# A nanobody against a Hyphomicrobiales ferredoxin, substitution by substitution

Target, a ferredoxin from Hyphomicrobiales: MPTIVFIEPNGRSQPVDAPPGMTLMDAAVDCEIDGIIGACAGSCSCGTCHVYIDEPWLSRLPKRSREEDDKLDEVAAEVKRSSRMACRIMLTPQLDGMVVRVPPTQG

Starting nanobody, numbered sequentially along the chain: EVQLVESGGGVVQPGGSLRLSCVASRIDFSASNWAWYRQTPGNQRDWLATITSDGTTYYADSVKGRFTVSRDNAKNTVYLQMNSLRPEDTALYYCRDFNNRYWGQGTLVTVSS

Here is the predicted structure of the unmutated complex.
Amino acid sequence: MPTIVFIEPNGRSQPVDAPPGMTLMDAAVDCEIDGIIGACAGSCSCGTCHVYIDEPWLSRLPKRSREEDDKLDEVAAEVKRSSRMACRIMLTPQLDGMVVRVPPTQG
Amino acid sequence: EVQLVESGGGVVQPGGSLRLSCVASRIDFSASNWAWYRQTPGNQRDWLATITSDGTTYYADSVKGRFTVSRDNAKNTVYLQMNSLRPEDTALYYCRDFNNRYWGQGTLVTVSS
């Protein structure tokens, strides 16, 4: 079961164990991680699950789709090369230890 | 209303086998990722296995090699084949729909001589 380390906007580190097959957004919402809202229930239509993914895990993720890129243009916080929508990331054992930084704002 | 109904539990001797079923009475079964969990009294539910919508499977170390998860989309059913059962496998077993966050009611498995 992979462990995901969320860095909340206040700098607090929260390790979360989540089963493979769950999305990163669902794991964050289940554990009430500050700053991840998930208002569209994983449909990726509202931009409320924006996160920054640290290397080396960022390089291991599937490339962003056009739909994800379009939605990232609508998020409230700065879009970086590390930006992903948490609803588009399925957790796998290969992501164990992944550091996920929560942006200061969500839109 | 969504209903998830687990069945196939029972009493079995150590080393035995059981096959659990989870039947979903709701649309869009095939798009969901499905998981099995178990719970002993006084403890949290423990994740055991996942089968994704594309058929990829994952297992907890405690059951890897002994349990097999599968799905039949035509029957809206997820299965858990449990082999080489041990007394510590005694628990209430649940299925879960990851995409819609529903749980079943559970089916009891007792491994005892």

Every structure and binding outcome here is computed rather than measured.

## 1. Asn33→Leu/Thr50→Asn/Thr52→Arg/Phe98→Trp

Binder Asn33 (CDR1) hydrogen-bonds to the backbone of target Gly21. In CDR2, Thr50 packs against target Pro20 and hydrogen-bonds to its backbone, while Thr52 touches target Met90. Phe98 (CDR3) lies against target Pro19, Gly21 and Met22.

Think of this mutant as a large predicted downgrade from the parent sequence, meaning the best design so far. No reliable pose emerges. Leucine cannot make Asn33's hydrogen bond, but any of the substitutions could be responsible.

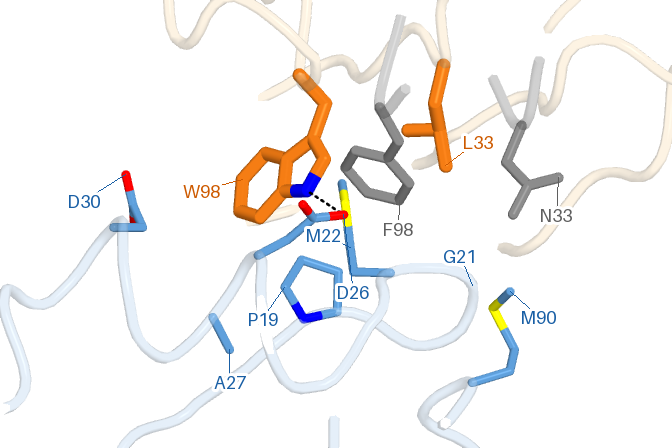
Phe98→Trp and Asn33→Leu near target Pro19, Gly21 and Met22, with old side chains gray, new ones orange and target residues blue. Here and below, any dashes link polar atoms that lie close in one sampled model; the text counts only contacts that most of the models share.

## 2. Thr50→Ile/Tyr58→Arg/Phe98→Tyr/Arg101→Lys

Thr50 and Phe98 change again. So do Tyr58 (CDR2), which rests on target Pro20 and Pro93, and Arg101 (CDR3), which forms a salt bridge with target Asp30.

Basically, this set pushes predicted binding sharply downward. The placement is uncertain, and losing either Thr50's hydroxyl or Tyr58's ring could contribute.

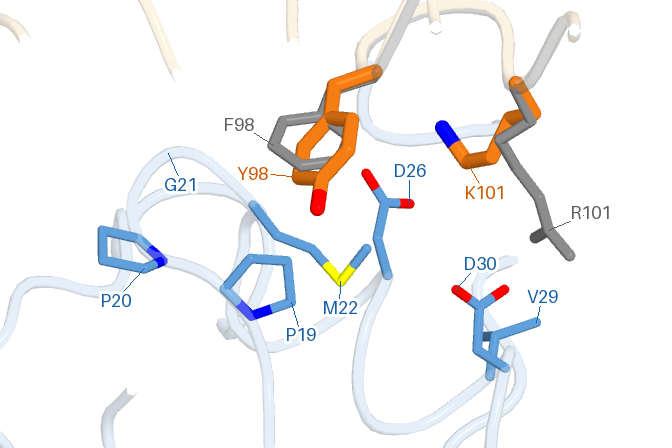
Phe98→Tyr and Arg101→Lys laid onto the parent pose, near target Met22 and Asp30.

## 3. Tyr58→Trp/Arg96→Tyr

Tyr58 covers target Pro20 and Pro93, while Arg96 (CDR3) pairs with target Asp30.

The effect on predicted binding is an improvement, and this mutant becomes the parent sequence. Trp58 keeps both prolines and adds target Thr92, whereas Tyr96 makes no lasting contact. Prolines pack well against aromatic faces, so the larger ring may outweigh the lost salt bridge, though neither substitution is tested alone.

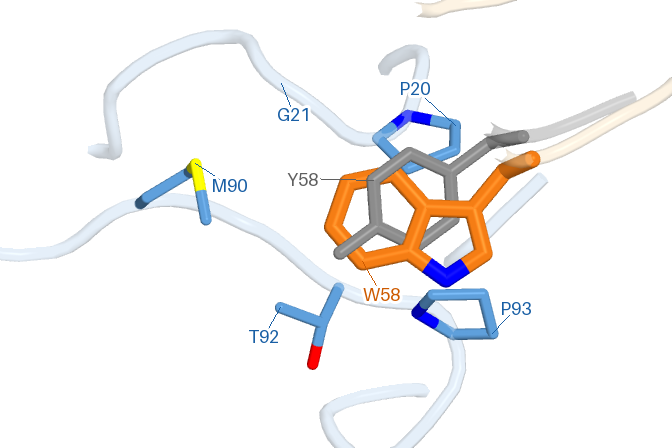
Tyr58→Trp beside target Pro20, Thr92 and Pro93.

## 4. Phe98→Met

Binder Phe98 sits against target Pro19, Gly21 and Met22.

Predicted affinity is higher than the parent's, so Met98 is carried forward. It keeps target Gly21 and Met22 but gives up Pro19. Binder Arg101 regains a salt bridge with target Asp30, while Thr50 stops packing against target Pro20. A slimmer, flexible side chain may let CDR3 settle closer to the target's acidic helix.

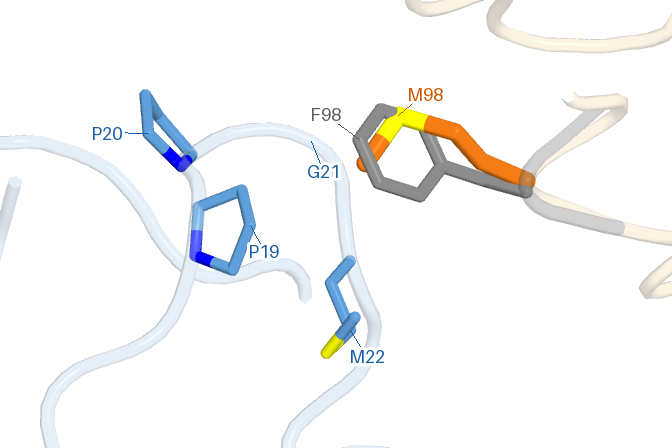
Phe98→Met beside target Pro19, Gly21 and Met22.

## 5. Asp97→Tyr/Met98→Lys

In CDR3, Asp97 has no persistent target contact, and Met98 touches target Gly21 and Met22.

Set against the parent sequence, this mutant's predicted binding is far inferior. No dependable complex forms. In this sequence, the new charge may sit poorly where methionine packed, or tyrosine may disturb the loop.

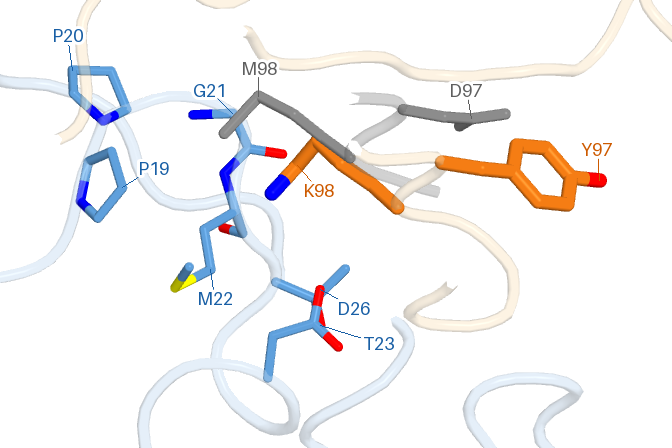
Met98→Lys and Asp97→Tyr near target Gly21, Met22 and Thr23.

## 6. Asn33→Leu/Trp58→Asp/Met98→Arg/Arg101→Asn

Asn33 bonds to target Gly21, Trp58 covers target Pro20, Thr92 and Pro93, and Met98 touches target Gly21 and Met22. Arg101 forms salt bridges with target Asp26 and Asp30.

Think of this combination as a severe downgrade to predicted binding. Its pose is unresolved, plausibly because hydrogen bonding, aromatic packing and charge pairing are all stripped away together.

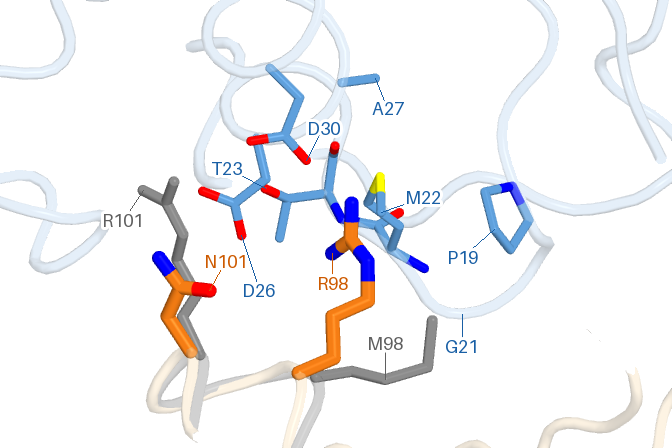
Met98→Arg and Arg101→Asn laid onto the parent pose, near target Met22, Asp26 and Asp30.

## 7. Trp58→Leu/Arg101→Lys

Trp58 lies on the target's prolines, and Arg101 engages target Asp26 and Asp30.

Basically, the pair drives computed binding far down, leaving no trustworthy pose. Leucine stays hydrophobic and lysine stays positive, so shape probably matters at one or both sites.

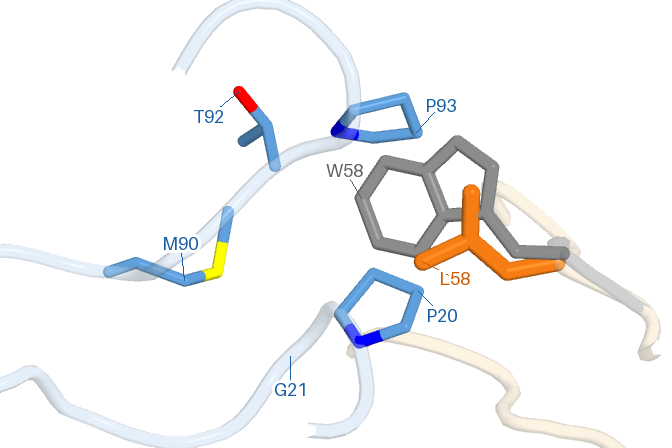
Trp58→Leu laid onto the parent pose, beside target Pro20, Thr92 and Pro93.

## 8. Asp97→Tyr

Binder Asp97, which makes no steady target contact, now changes alone.

The effect on predicted binding is a reduction. Tyr97 finds no steady partner either. Binder Thr52 gains contact with target Met90, but Asn33 loses its hydrogen bond to target Gly21, suggesting an indirect effect on loop positioning. The drop is milder than in mutant 5, so Lys98 apparently added to the damage there.

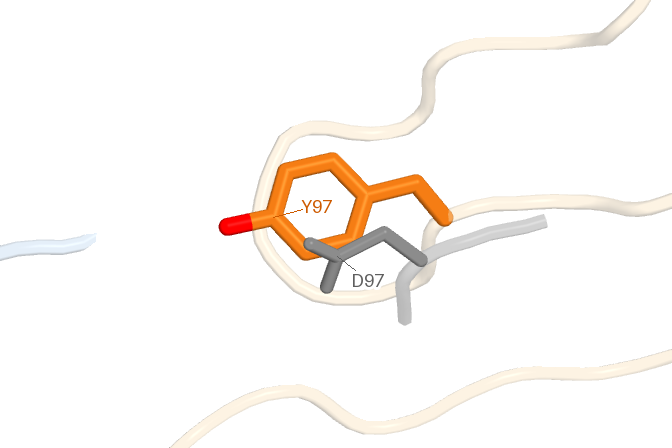
Asp97→Tyr, with no target residue close enough to be drawn.

## 9. Trp58→Lys

Binder Trp58 spans target Pro20, Thr92 and Pro93.

Predicted affinity is much lower than the parent's, with no convincing pose. This single substitution suggests that a thin, charged chain cannot replace a broad ring on this largely nonpolar patch.

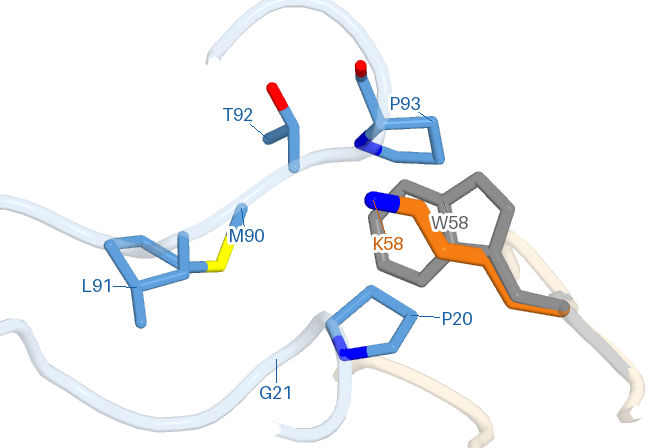
Trp58→Lys laid onto the parent pose, beside target Pro20, Thr92 and Pro93.

## 10. Ser32→Asn/Tyr96→Lys/Asp97→Tyr/Met98→Lys

Ser32 (CDR1), Tyr96 and Asp97 have no stable target contacts, while Met98 touches target Gly21 and Met22.

Set against the parent sequence, this mutant's predicted binding is superior, and all four substitutions are carried forward. The pose shifts. Lys96 packs against target Met22 and Asp26 and forms a salt bridge with the latter. Lys98 lies along target Met22 and Thr23, Tyr97 grazes target Met22 and Asp26, and Asn32 makes no steady contact.

Elsewhere, binder Ala35 meets target Met22, and Thr50 and Trp58 reach target Gly21. Trp58 leaves target Thr92, and Arg101 loses its salt bridges. The same Tyr97 and Lys98 fared badly in mutant 5, so their value depends on context. Lys96 may anchor a pose that accommodates them, though a role for Asn32 is not excluded.

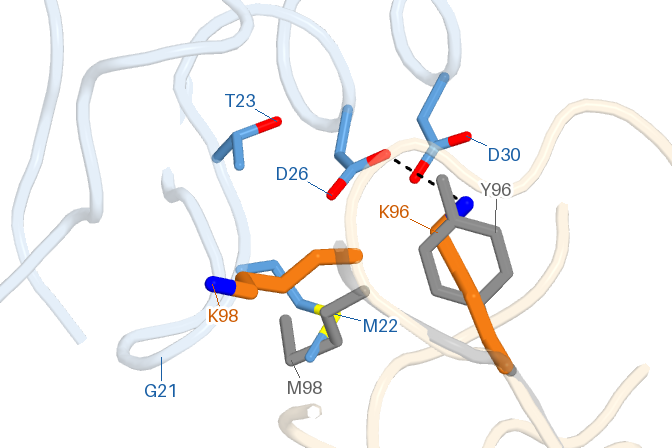
Met98→Lys and Tyr96→Lys near target Met22, Thr23 and Asp26, with the old binder laid onto the new pose.

## 11. Thr50→Ser/Tyr97→Ser/Lys98→Arg/Arg101→Glu

Thr50 bonds to target Pro20 and touches Gly21, and Lys98 lies along target Met22 and Thr23. Tyr97 only brushes target Met22 and Asp26, and Arg101 skims target Gly38.

Think of this mutant as a steep predicted downgrade. It has no well-defined pose. Glutamate may be unwelcome near an acidic surface, but its effect cannot be separated from the others.

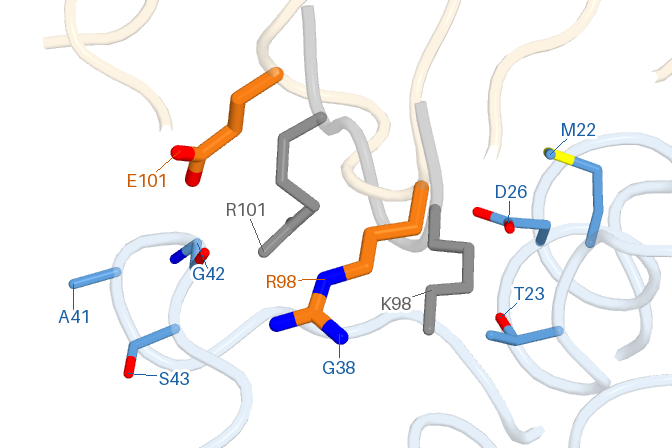
Lys98→Arg and Arg101→Glu laid onto the parent pose, near target Met22, Thr23 and Gly38.

## 12. Lys96→Asn

Binder Lys96 packs against target Met22 and pairs with target Asp26.

Basically, this substitution sends predicted binding far downward, and no reliable pose remains. Asparagine is shorter and uncharged, which supports the idea that this arrangement relies on lysine's reach and charge.

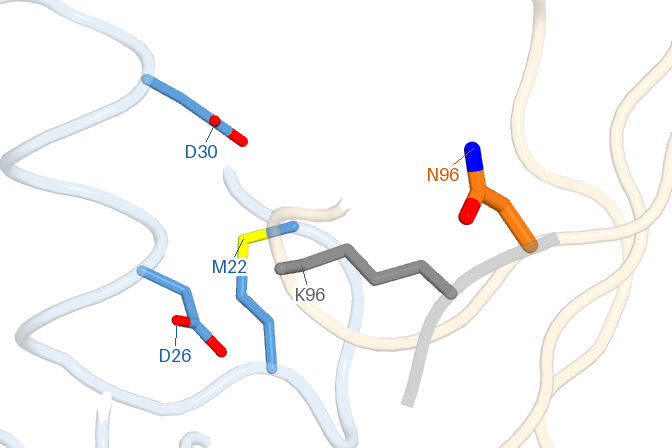
Lys96→Asn near target Met22, Asp26 and Asp30.

## 13. Thr50→Val

Binder Thr50 hydrogen-bonds to the backbone of target Pro20 and packs against target Gly21.

The effect on predicted binding is a large reduction, with the binder's placement left uncertain. Valine has nearly threonine's shape but a methyl in place of the hydroxyl, so the lost hydrogen bond is the likely cause.

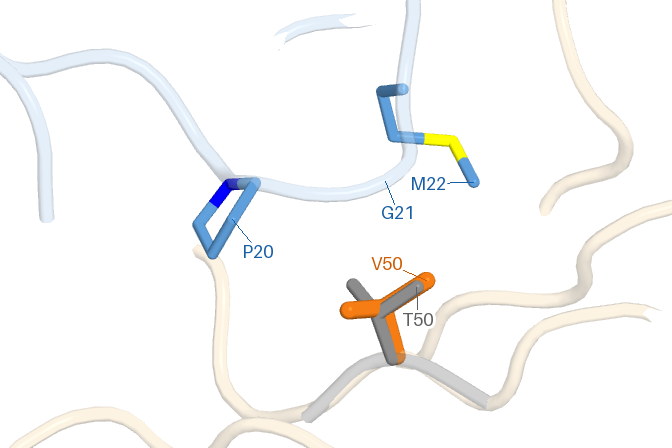
Thr50→Val laid onto the parent pose, beside target Pro20 and Gly21.

## 14. Asn33→Lys/Tyr97→Lys

Asn33 bonds to the backbone of target Gly21, while Tyr97 lightly touches target Met22 and Asp26.

Predicted affinity falls far below the parent's, and no credible pose appears. Lysine may be too long to reproduce Asn33's bond, though either substitution could be at fault.

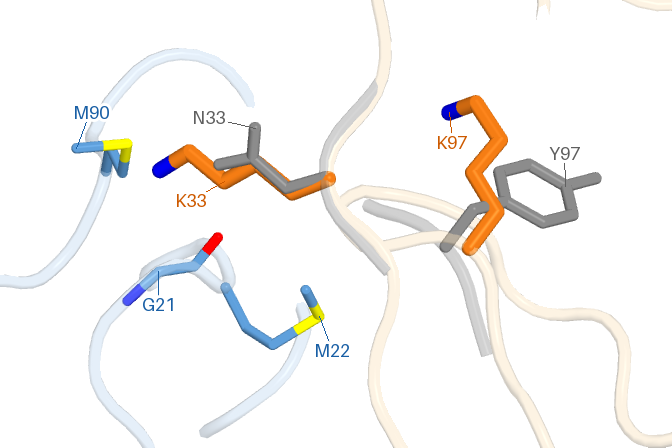
Asn33→Lys and Tyr97→Lys laid onto the parent pose, near target Gly21, Met22 and Met90.

## 15. Thr50→Ser/Lys98→Leu/Asn99→Glu/Asn100→Gln

Thr50 holds target Pro20 and Gly21, and Lys98 meets target Met22 and Thr23. Asn99 (CDR3) nestles against target Thr23, Met25 and Cys87. It hydrogen-bonds to Thr23 and the Cys87 backbone, and through its own backbone to target Asp26, which neighboring Asn100 just brushes.

Set against the parent sequence, this mutant's computed binding is greatly inferior. In a shifted pose, Ser50 keeps the bond to target Pro20 and Leu98 touches target Gly21. Glu99 merely grazes target Asp26, and Gln100 has no steady partner. Binder Trp58 regains target Thr92, but Ala35 and Lys96 lose packing contacts. Replacing Asn99's network with a negative charge beside an aspartate is a plausible cause.

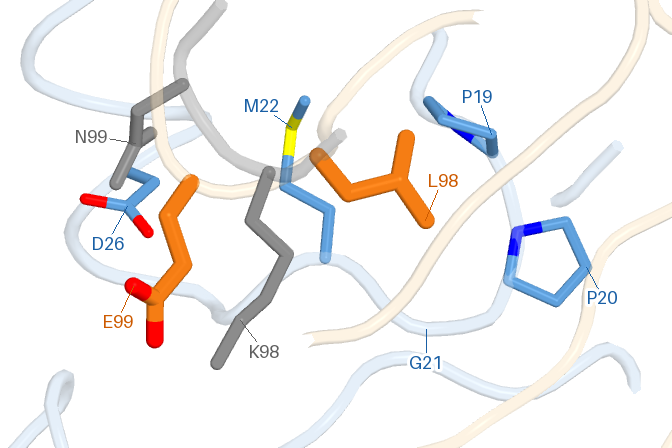
Asn99→Glu and Lys98→Leu near target Gly21, Met22 and Asp26, with the old binder laid onto the new pose.

## 16. Thr50→Val/Tyr97→Leu/Lys98→Thr/Asn99→Leu

Thr50 bonds to target Pro20, Tyr97 and Lys98 border target Met22, and Asn99 links target Thr23, Asp26 and Cys87.

Think of this set as a major downgrade to modelled binding. No stable placement is found. Val50 alone was enough for that in mutant 13, so little can be inferred about the other substitutions.

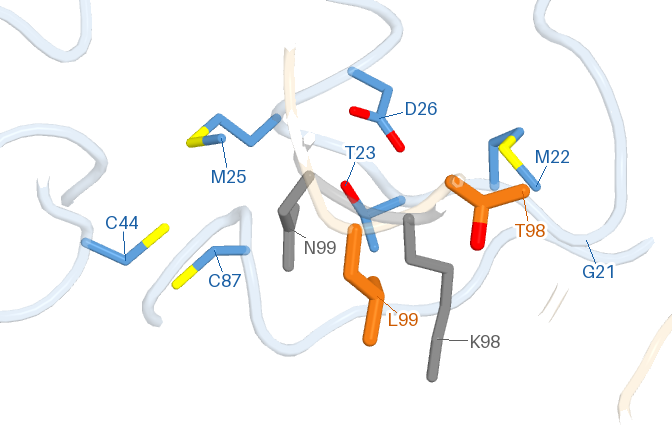
Asn99→Leu and Lys98→Thr laid onto the parent pose, near target Thr23, Met25 and Cys87.

## 17. Lys96→Asn/Asn100→Lys

Lys96 packs against target Met22 and pairs with target Asp26, which Asn100 only skims.

Basically, this pair pushes predicted binding steeply downward. The pose moves, Asn96 loses steady contact, and Lys100 lands on target Pro19. Binder Trp58 regains target Thr92, but Ala35, Thr50 and Lys98 lose their packing against target Met22, Gly21 and Thr23, respectively. A positive charge elsewhere in the loop apparently cannot stand in for Lys96.

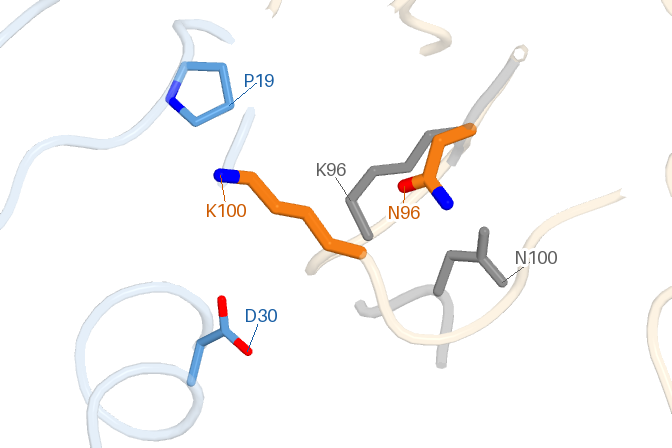
Lys96→Asn and Asn100→Lys near target Pro19 and Asp30, with the old binder laid onto the new pose.

## What the predictions favor

The best design is mutant 10: EVQLVESGGGVVQPGGSLRLSCVASRIDFSANNWAWYRQTPGNQRDWLATITSDGTTWYADSVKGRFTVSRDNAKNTVYLQMNSLRPEDTALYYCKYKNNRYWGQGTLVTVSS

It differs from the start by Ser32→Asn/Tyr58→Trp/Arg96→Lys/Asp97→Tyr/Phe98→Lys. Its predicted binding is far better, although the modelled interface is only moderately confident.

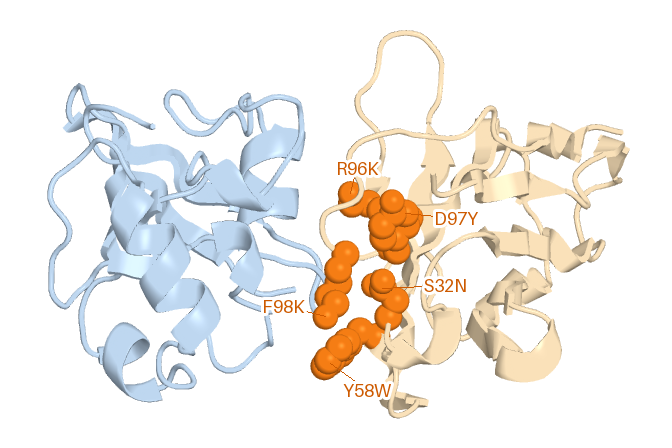
The final complex, with the target pale blue, the binder pale orange and side chains that differ from the start as orange spheres.

Along the target's Pro19–Thr23 loop, the predictions favor short polar side chains that bond to the backbone: binder Thr50 to target Pro20 and, less directly tested, Asn33 to target Gly21. The target's prolines suit broad aromatics. Binder Trp58 covers target Pro20, Gly21 and Pro93, while framework Trp47, never varied, covers target Met1, Pro19 and Pro20.

Toward the acidic helix, the predictions favor lysine at binder position 96, reaching past target Met22 to Asp26. Small Ala35 also packs against target Met22. Position 98 appears to suit a long, flexible chain: methionine in the earlier pose, and lysine only alongside the other substitutions of mutant 10. Asn99 bonds to target Thr23, Asp26 and Cys87, though it is never changed alone.

The predictions argue against removing the hydroxyl at binder position 50, trading the ring at 58 for lysine, or shortening and neutralizing Lys96. More tentatively, they also disfavor acidic CDR3 substitutions near the target's aspartates.